# Nanobody changes against a Pseudomonas acetyltransferase

Target, a *Pseudomonas* acetyltransferase: MSNPMPLLDLRLATTTDQPFLDQLYRSTREDLLLLGDTPAIEGLITLQQQVQDKGYRSQFPDARHLLLWQNGQPVARLVIDETLDRLHIVDLTVLATERSQGYGTILLRWAQAQASAAGIALELNVRRFNQGAQRLYLKLGFQRIGGDEVSDHMRWQG

Starting nanobody, numbered sequentially along the chain: EVQLVESGGGLVQAGESLRLSCAASGSFDDGWKVGWYRQPPGKQREGVAAIRTEKRRRYAESVKGRFAISKANAKNTVYLQMNSLRPEDTAVYYCKVQEGAPYYWGQGTQVTVSS

All structures and binding effects here are computed predictions, not experimental measurements.

## Gln98Lys and Gly100Met

What happens when the binder's CDR3 loop takes Gln98Lys and Gly100Met?

Predicted affinity falls. In the parent, Gln98 rests against target Arg64, and the Gly100 backbone hydrogen-bonds to it. The variant cannot be placed reliably, and neither change can be blamed alone.

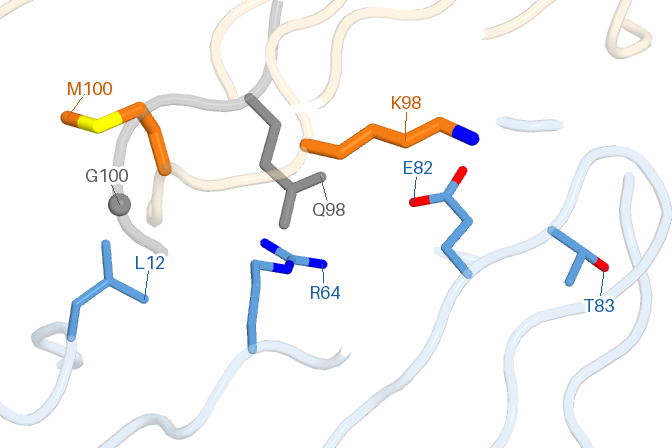
Gln98Lys and Gly100Met (old side chains gray, new orange) with target Leu12, Arg64, Glu82 and Thr83 (blue). Each close-up shows one of several predicted models, with close polar atoms joined by dashes; some don't hold up in repeat predictions, and the text doesn't count them.

## Arg58Lys

Does Arg58Lys in CDR2 make a difference?

Predicted affinity stays about level, so the parent remains. Arginine lies against target Leu84, whereas lysine only grazes it, suggesting that this packing contributes little.

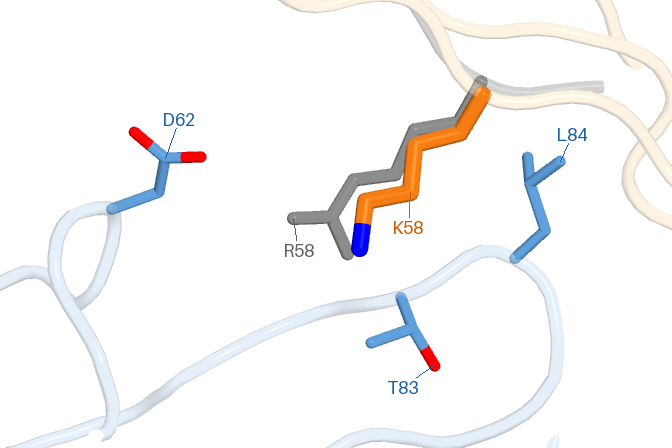
Arg58Lys with target Asp62, Thr83 and Leu84.

## Tyr59Leu and Gln98Thr

How does the binder fare with Tyr59Leu in CDR2 and Gln98Thr in CDR3?

Predicted affinity rises, and this variant becomes the parent. Position 59 skims target Leu84 before and after, while Thr98 touches target Arg64 less than glutamine does. These contacts do not explain the gain or assign it to either change.

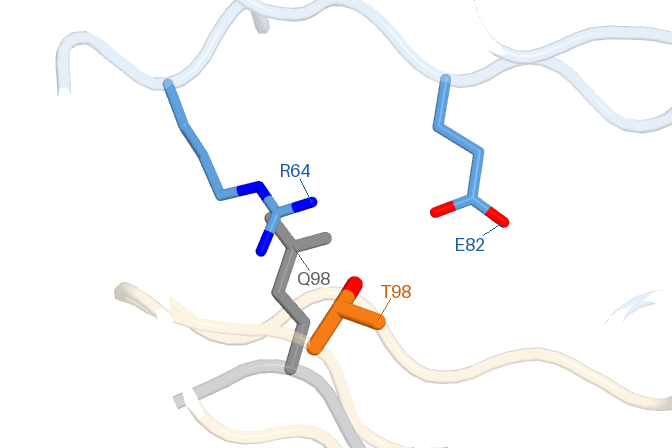
Gln98Thr with target Arg64 and Glu82.

## Ala101Leu

What does Ala101Leu do in CDR3?

Predicted affinity falls sharply. Alanine's methyl group sits against target Leu10, while the leucine variant has no dependable modelled position. The larger side chain may fit this hydrophobic spot poorly.

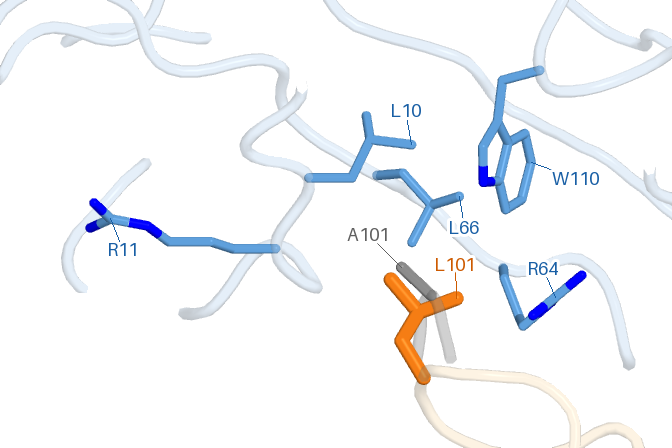
Ala101Leu with target Leu10, Leu66 and Trp110.

## Lys33Arg

Lys33Arg keeps a positive charge in CDR1, but what happens to binding?

Predicted affinity rises, and Arg33 is carried forward. Lysine hydrogen-bonds to the backbone of target Glu82; arginine instead bonds to the backbone of target Asp62 and lies against target Arg64. Its broad, flat guanidinium group may suit both roles. Binder Arg52 and Arg56 also gain contacts with target Pro61.

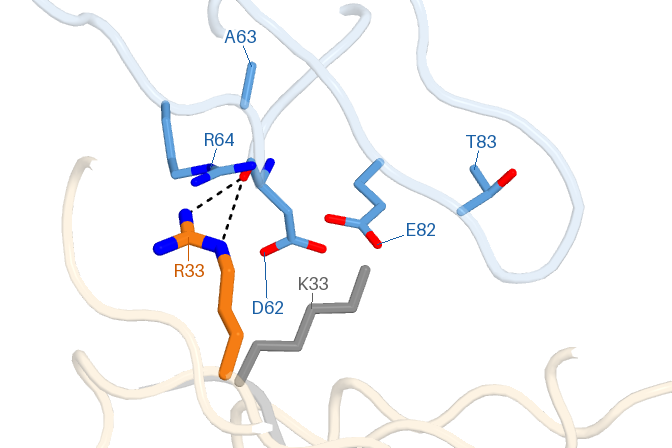
Lys33Arg with target Asp62, Arg64 and Glu82.

## Arg33Leu and Thr98Asp

What follows from pairing Arg33Leu with Thr98Asp?

Predicted affinity falls steeply, and no reliable complex emerges. In the parent, both residues lean on target Arg64. Leucine cannot reproduce arginine's hydrogen bond to the target Asp62 backbone, a plausible cost, though the aspartate may also contribute.

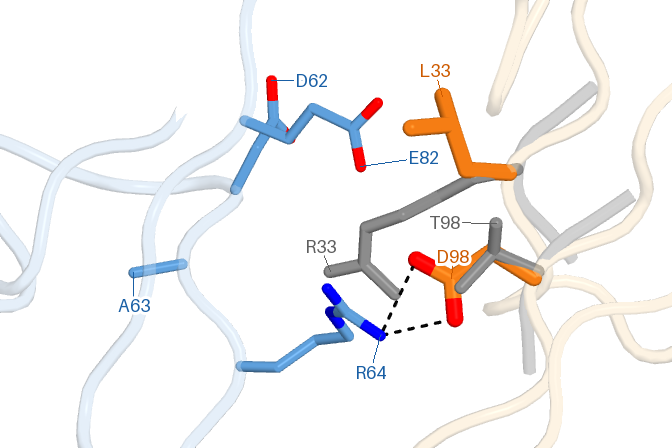
Arg33Leu and Thr98Asp with target Asp62, Arg64 and Glu82.

## Lys96Asn and Ala101Ile

How does CDR3 respond to Lys96Asn with Ala101Ile?

There is a large fall in predicted affinity, and the variant's placement is uncertain. The parent's Lys96 forms a salt bridge with target Glu82, and its Ala101 nestles against target Leu10 and Leu66. Lost charge, added bulk or both could be responsible.

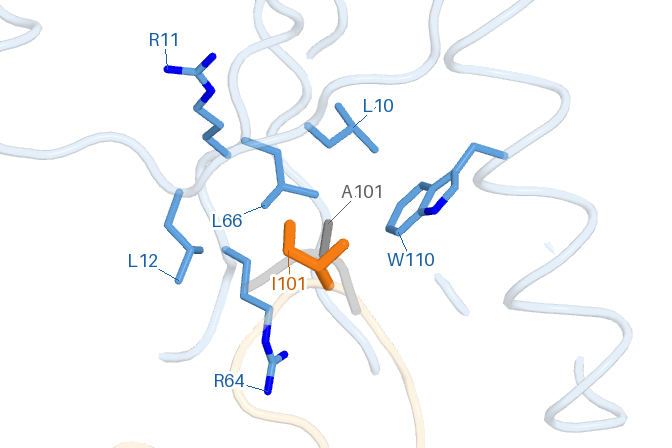
Ala101Ile with target Leu10, Leu66 and Trp110.

## Arg52Asn

What is the effect of removing a CDR2 charge through Arg52Asn?

Predicted affinity hardly moves, and the parent stays. Arginine makes a salt bridge with target Asp62 and a hydrogen bond to the target Pro61 backbone. Asparagine touches and hydrogen-bonds to Asp62, which may compensate.

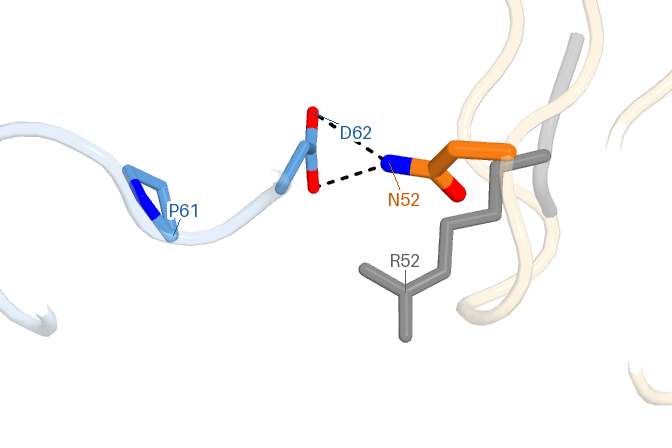
Arg52Asn with target Pro61 and Asp62.

## Thr98Leu and Ala101Gly

What if Thr98Leu enlarges one CDR3 side chain while Ala101Gly removes another?

Predicted affinity falls far below the parent's, with no trustworthy bound arrangement. Glycine lacks the methyl group that meets target Leu10 and Leu66, and leucine may fit less well than threonine against target Arg64. Their effects cannot be separated.

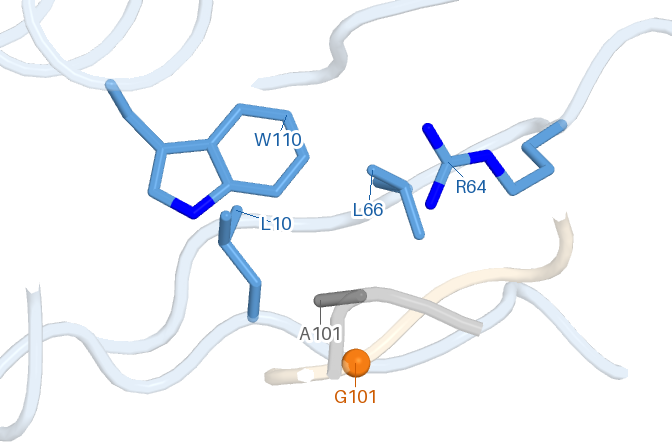
Ala101Gly with target Leu10, Leu66 and Trp110.

## Tyr103Ser

Where does Tyr103Ser, which removes an aromatic ring from CDR3, leave the binder?

Predicted affinity rises, making this variant the parent. Tyrosine lies against target Gln114 and Ala117, whereas serine only brushes Gln114. Binder Ala101 gains a backbone hydrogen bond to target Arg64, so the smaller residue may let the loop settle more favorably.

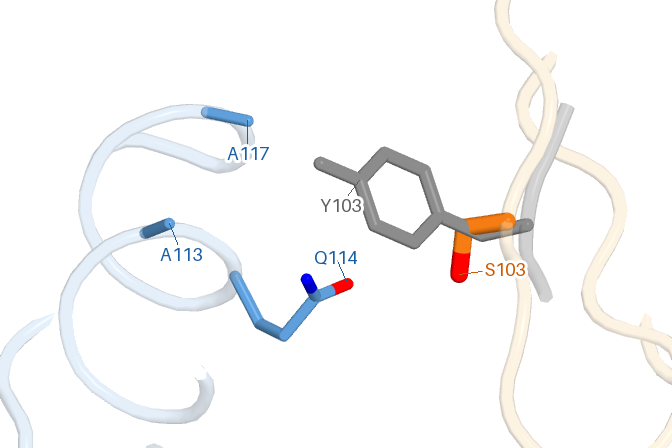
Tyr103Ser with target Ala113, Gln114 and Ala117.

## Gly100Ile

What comes of adding a CDR3 side chain through Gly100Ile?

Predicted affinity falls sharply. The backbone hydrogen bond to target Arg64 survives, but binder Arg33 loses its contacts with target Asp62 and Arg64. Glycine may permit a loop shape that branched isoleucine strains.

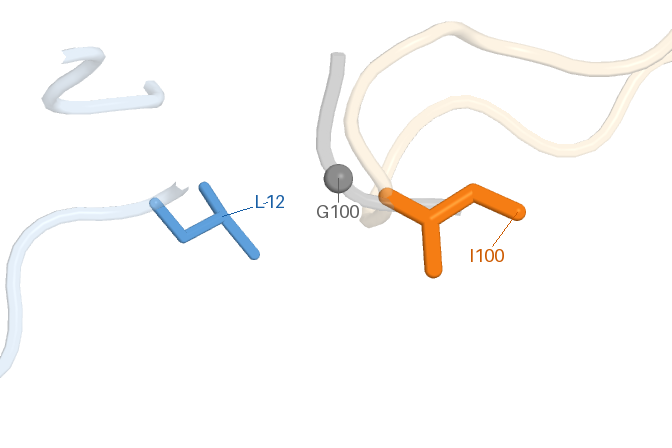
Gly100Ile with target Leu12.

## Ala101Leu alongside Arg33 and Ser103

How does Ala101Leu behave now that the parent carries Arg33 and Ser103?

Again, predicted affinity falls steeply. Leucine keeps alanine's contacts with target Leu10 and Leu66 and reaches target Trp110, but loses the backbone hydrogen bond to target Arg64. Binder Arg33 also leaves target Asp62 and Arg64. The added bulk may displace the loop.

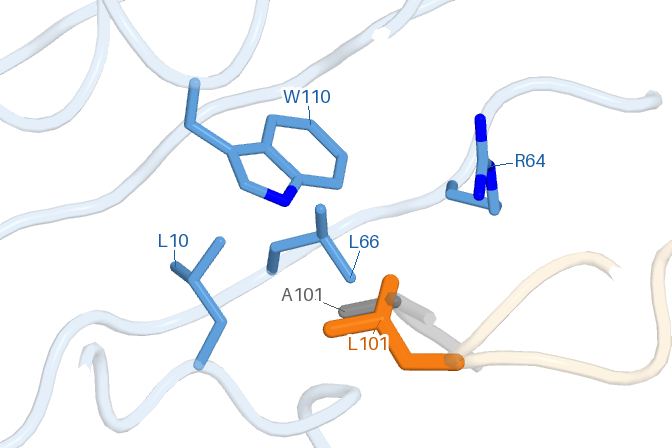
Ala101Leu with target Leu10, Arg64, Leu66 and Trp110.

## Arg58Glu and Ser103Val

What results from Arg58Glu in CDR2 together with Ser103Val in CDR3?

Predicted affinity is essentially unchanged, and neither change is kept. Arg58 forms a salt bridge with target Asp62 and contacts target Glu82, Thr83 and Leu84; glutamate touches Leu84 and hydrogen-bonds to its backbone. Valine, like serine, scarcely meets the target. Binder Arg33 loses its usual contacts here too, so that loss alone seems insufficient to explain the preceding falls.

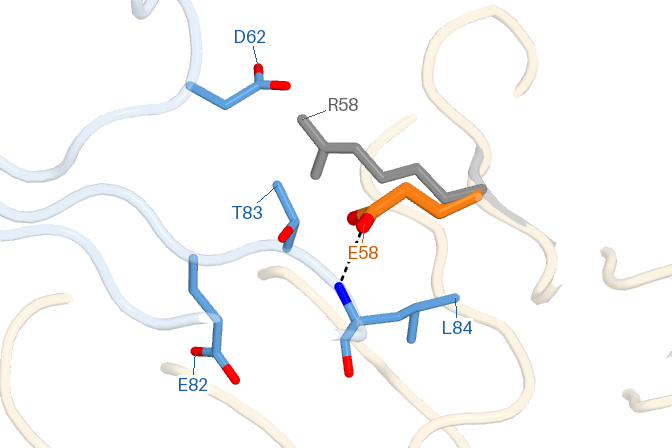
Arg58Glu with target Asp62, Glu82, Thr83 and Leu84.

## Arg58Glu

And what does the charge reversal Arg58Glu do alone?

Predicted affinity holds about steady, leaving the parent in place. Glutamate again trades the salt bridge with target Asp62 for a hydrogen bond to the target Leu84 backbone. Binder Arg33 switches to a salt bridge with target Glu82, possibly offsetting the loss.

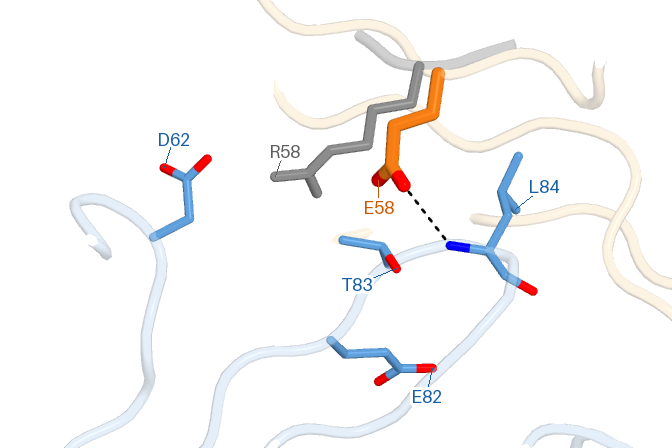
Arg58Glu with target Asp62, Glu82, Thr83 and Leu84.

## Ala50Gln and Arg52Phe

How do Ala50Gln and Arg52Phe act together in CDR2?

The variant roughly matches the parent in predicted affinity and is not adopted. Where alanine grazes target Leu84, glutamine presses against it and hydrogen-bonds to the target Thr83 backbone. Phenylalanine still touches target Asp62 but gives up the salt bridge. Gain and loss may cancel, or both may be small.

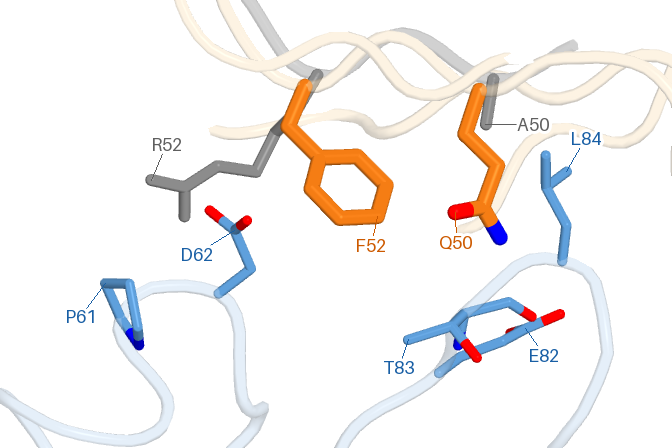
Ala50Gln and Arg52Phe with target Asp62, Thr83 and Leu84.

## Glu99Ala and Gly100Ile

What happens when Glu99Ala accompanies Gly100Ile in CDR3?

Predicted affinity falls a long way. Glu99 has no stable target contact, and alanine makes only glancing ones. Ile100 keeps the backbone bond to target Arg64 and adds packing against target Leu12, while binder Arg33 shifts to target Glu82. Since Gly100Ile alone also causes a large fall, it is the likelier cause.

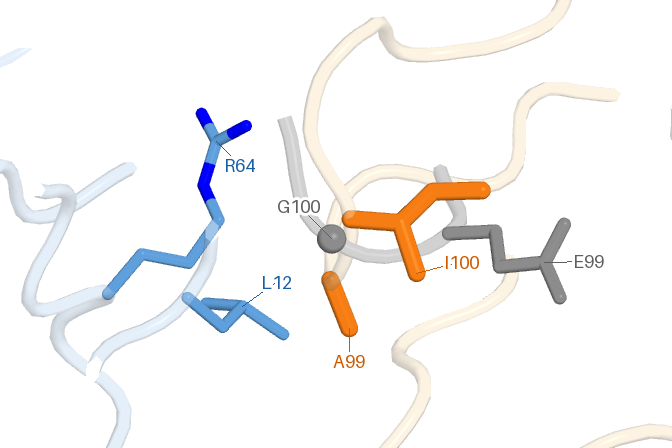
Glu99Ala and Gly100Ile with target Leu12 and Arg64.

## Arg33Tyr

How does an aromatic ring, introduced by Arg33Tyr, serve in CDR1?

Predicted affinity falls. Tyrosine rests on target Glu82 instead of engaging target Arg64 and the Asp62 backbone. Binder Arg52 picks up a bond to that backbone, but binder Arg56 loses target Pro61, and binder Arg58 loses its salt bridge. Arg33 may therefore help position CDR2.

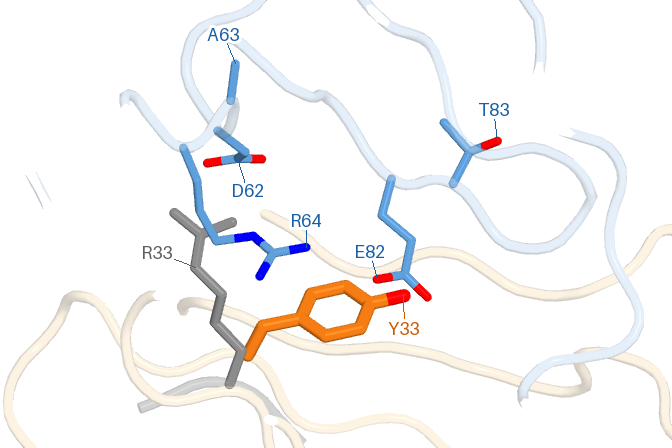
Arg33Tyr with target Asp62, Arg64 and Glu82.

## Arg56Asn

Does Arg56Asn in CDR2 alter binding?

Predicted affinity remains much the same, and the parent is retained. Arginine lies against target Pro61 and forms a salt bridge with target Asp62. Asparagine's hydrogen bond to Asp62 appears sufficient, perhaps because other binder arginines are nearby.

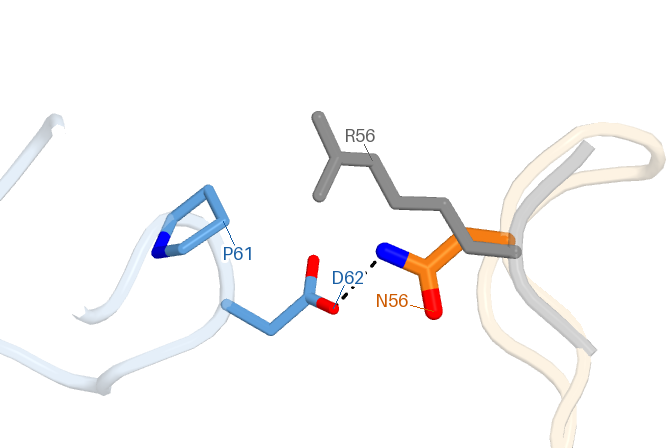
Arg56Asn with target Pro61 and Asp62.

## Lys33Arg, Tyr59Leu, Gln98Thr and Tyr103Ser together

The best design carries these four changes. Its complex is modelled with confidence, and its predicted affinity is far above the starting nanobody's.

Final sequence: EVQLVESGGGLVQAGESLRLSCAASGSFDDGWRVGWYRQPPGKQREGVAAIRTEKRRRLAESVKGRFAISKANAKNTVYLQMNSLRPEDTAVYYCKVTEGAPSYWGQGTQVTVSS

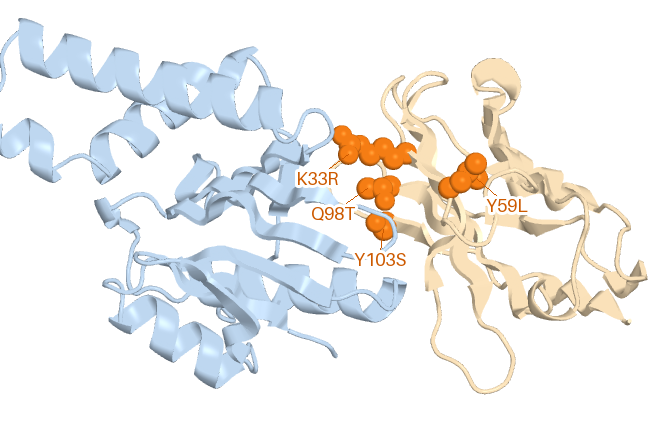
The whole final complex, with the target pale blue, the binder pale orange and the changed side chains as orange spheres.

Against this target, the predictions favor small CDR3 residues: Gly100 and Ala101 offer backbone hydrogen bonds to target Arg64, Thr98 rests against it, and Ala101 fits against target Leu10 and Leu66. Serine is preferred to tyrosine at binder position 103, and arginine to lysine or tyrosine at 33. Binder Lys96 pairs with target Glu82, though it is never changed alone. Framework Tyr37, Arg45 and Trp105, all untested, cover target Glu82, Ala117 and Ala118.

Binder positions 52, 56 and 58 surround target Asp62 and individually tolerate other polar side chains. The predictions argue most clearly against bulky hydrophobic residues at binder positions 100 and 101, even when they add contacts.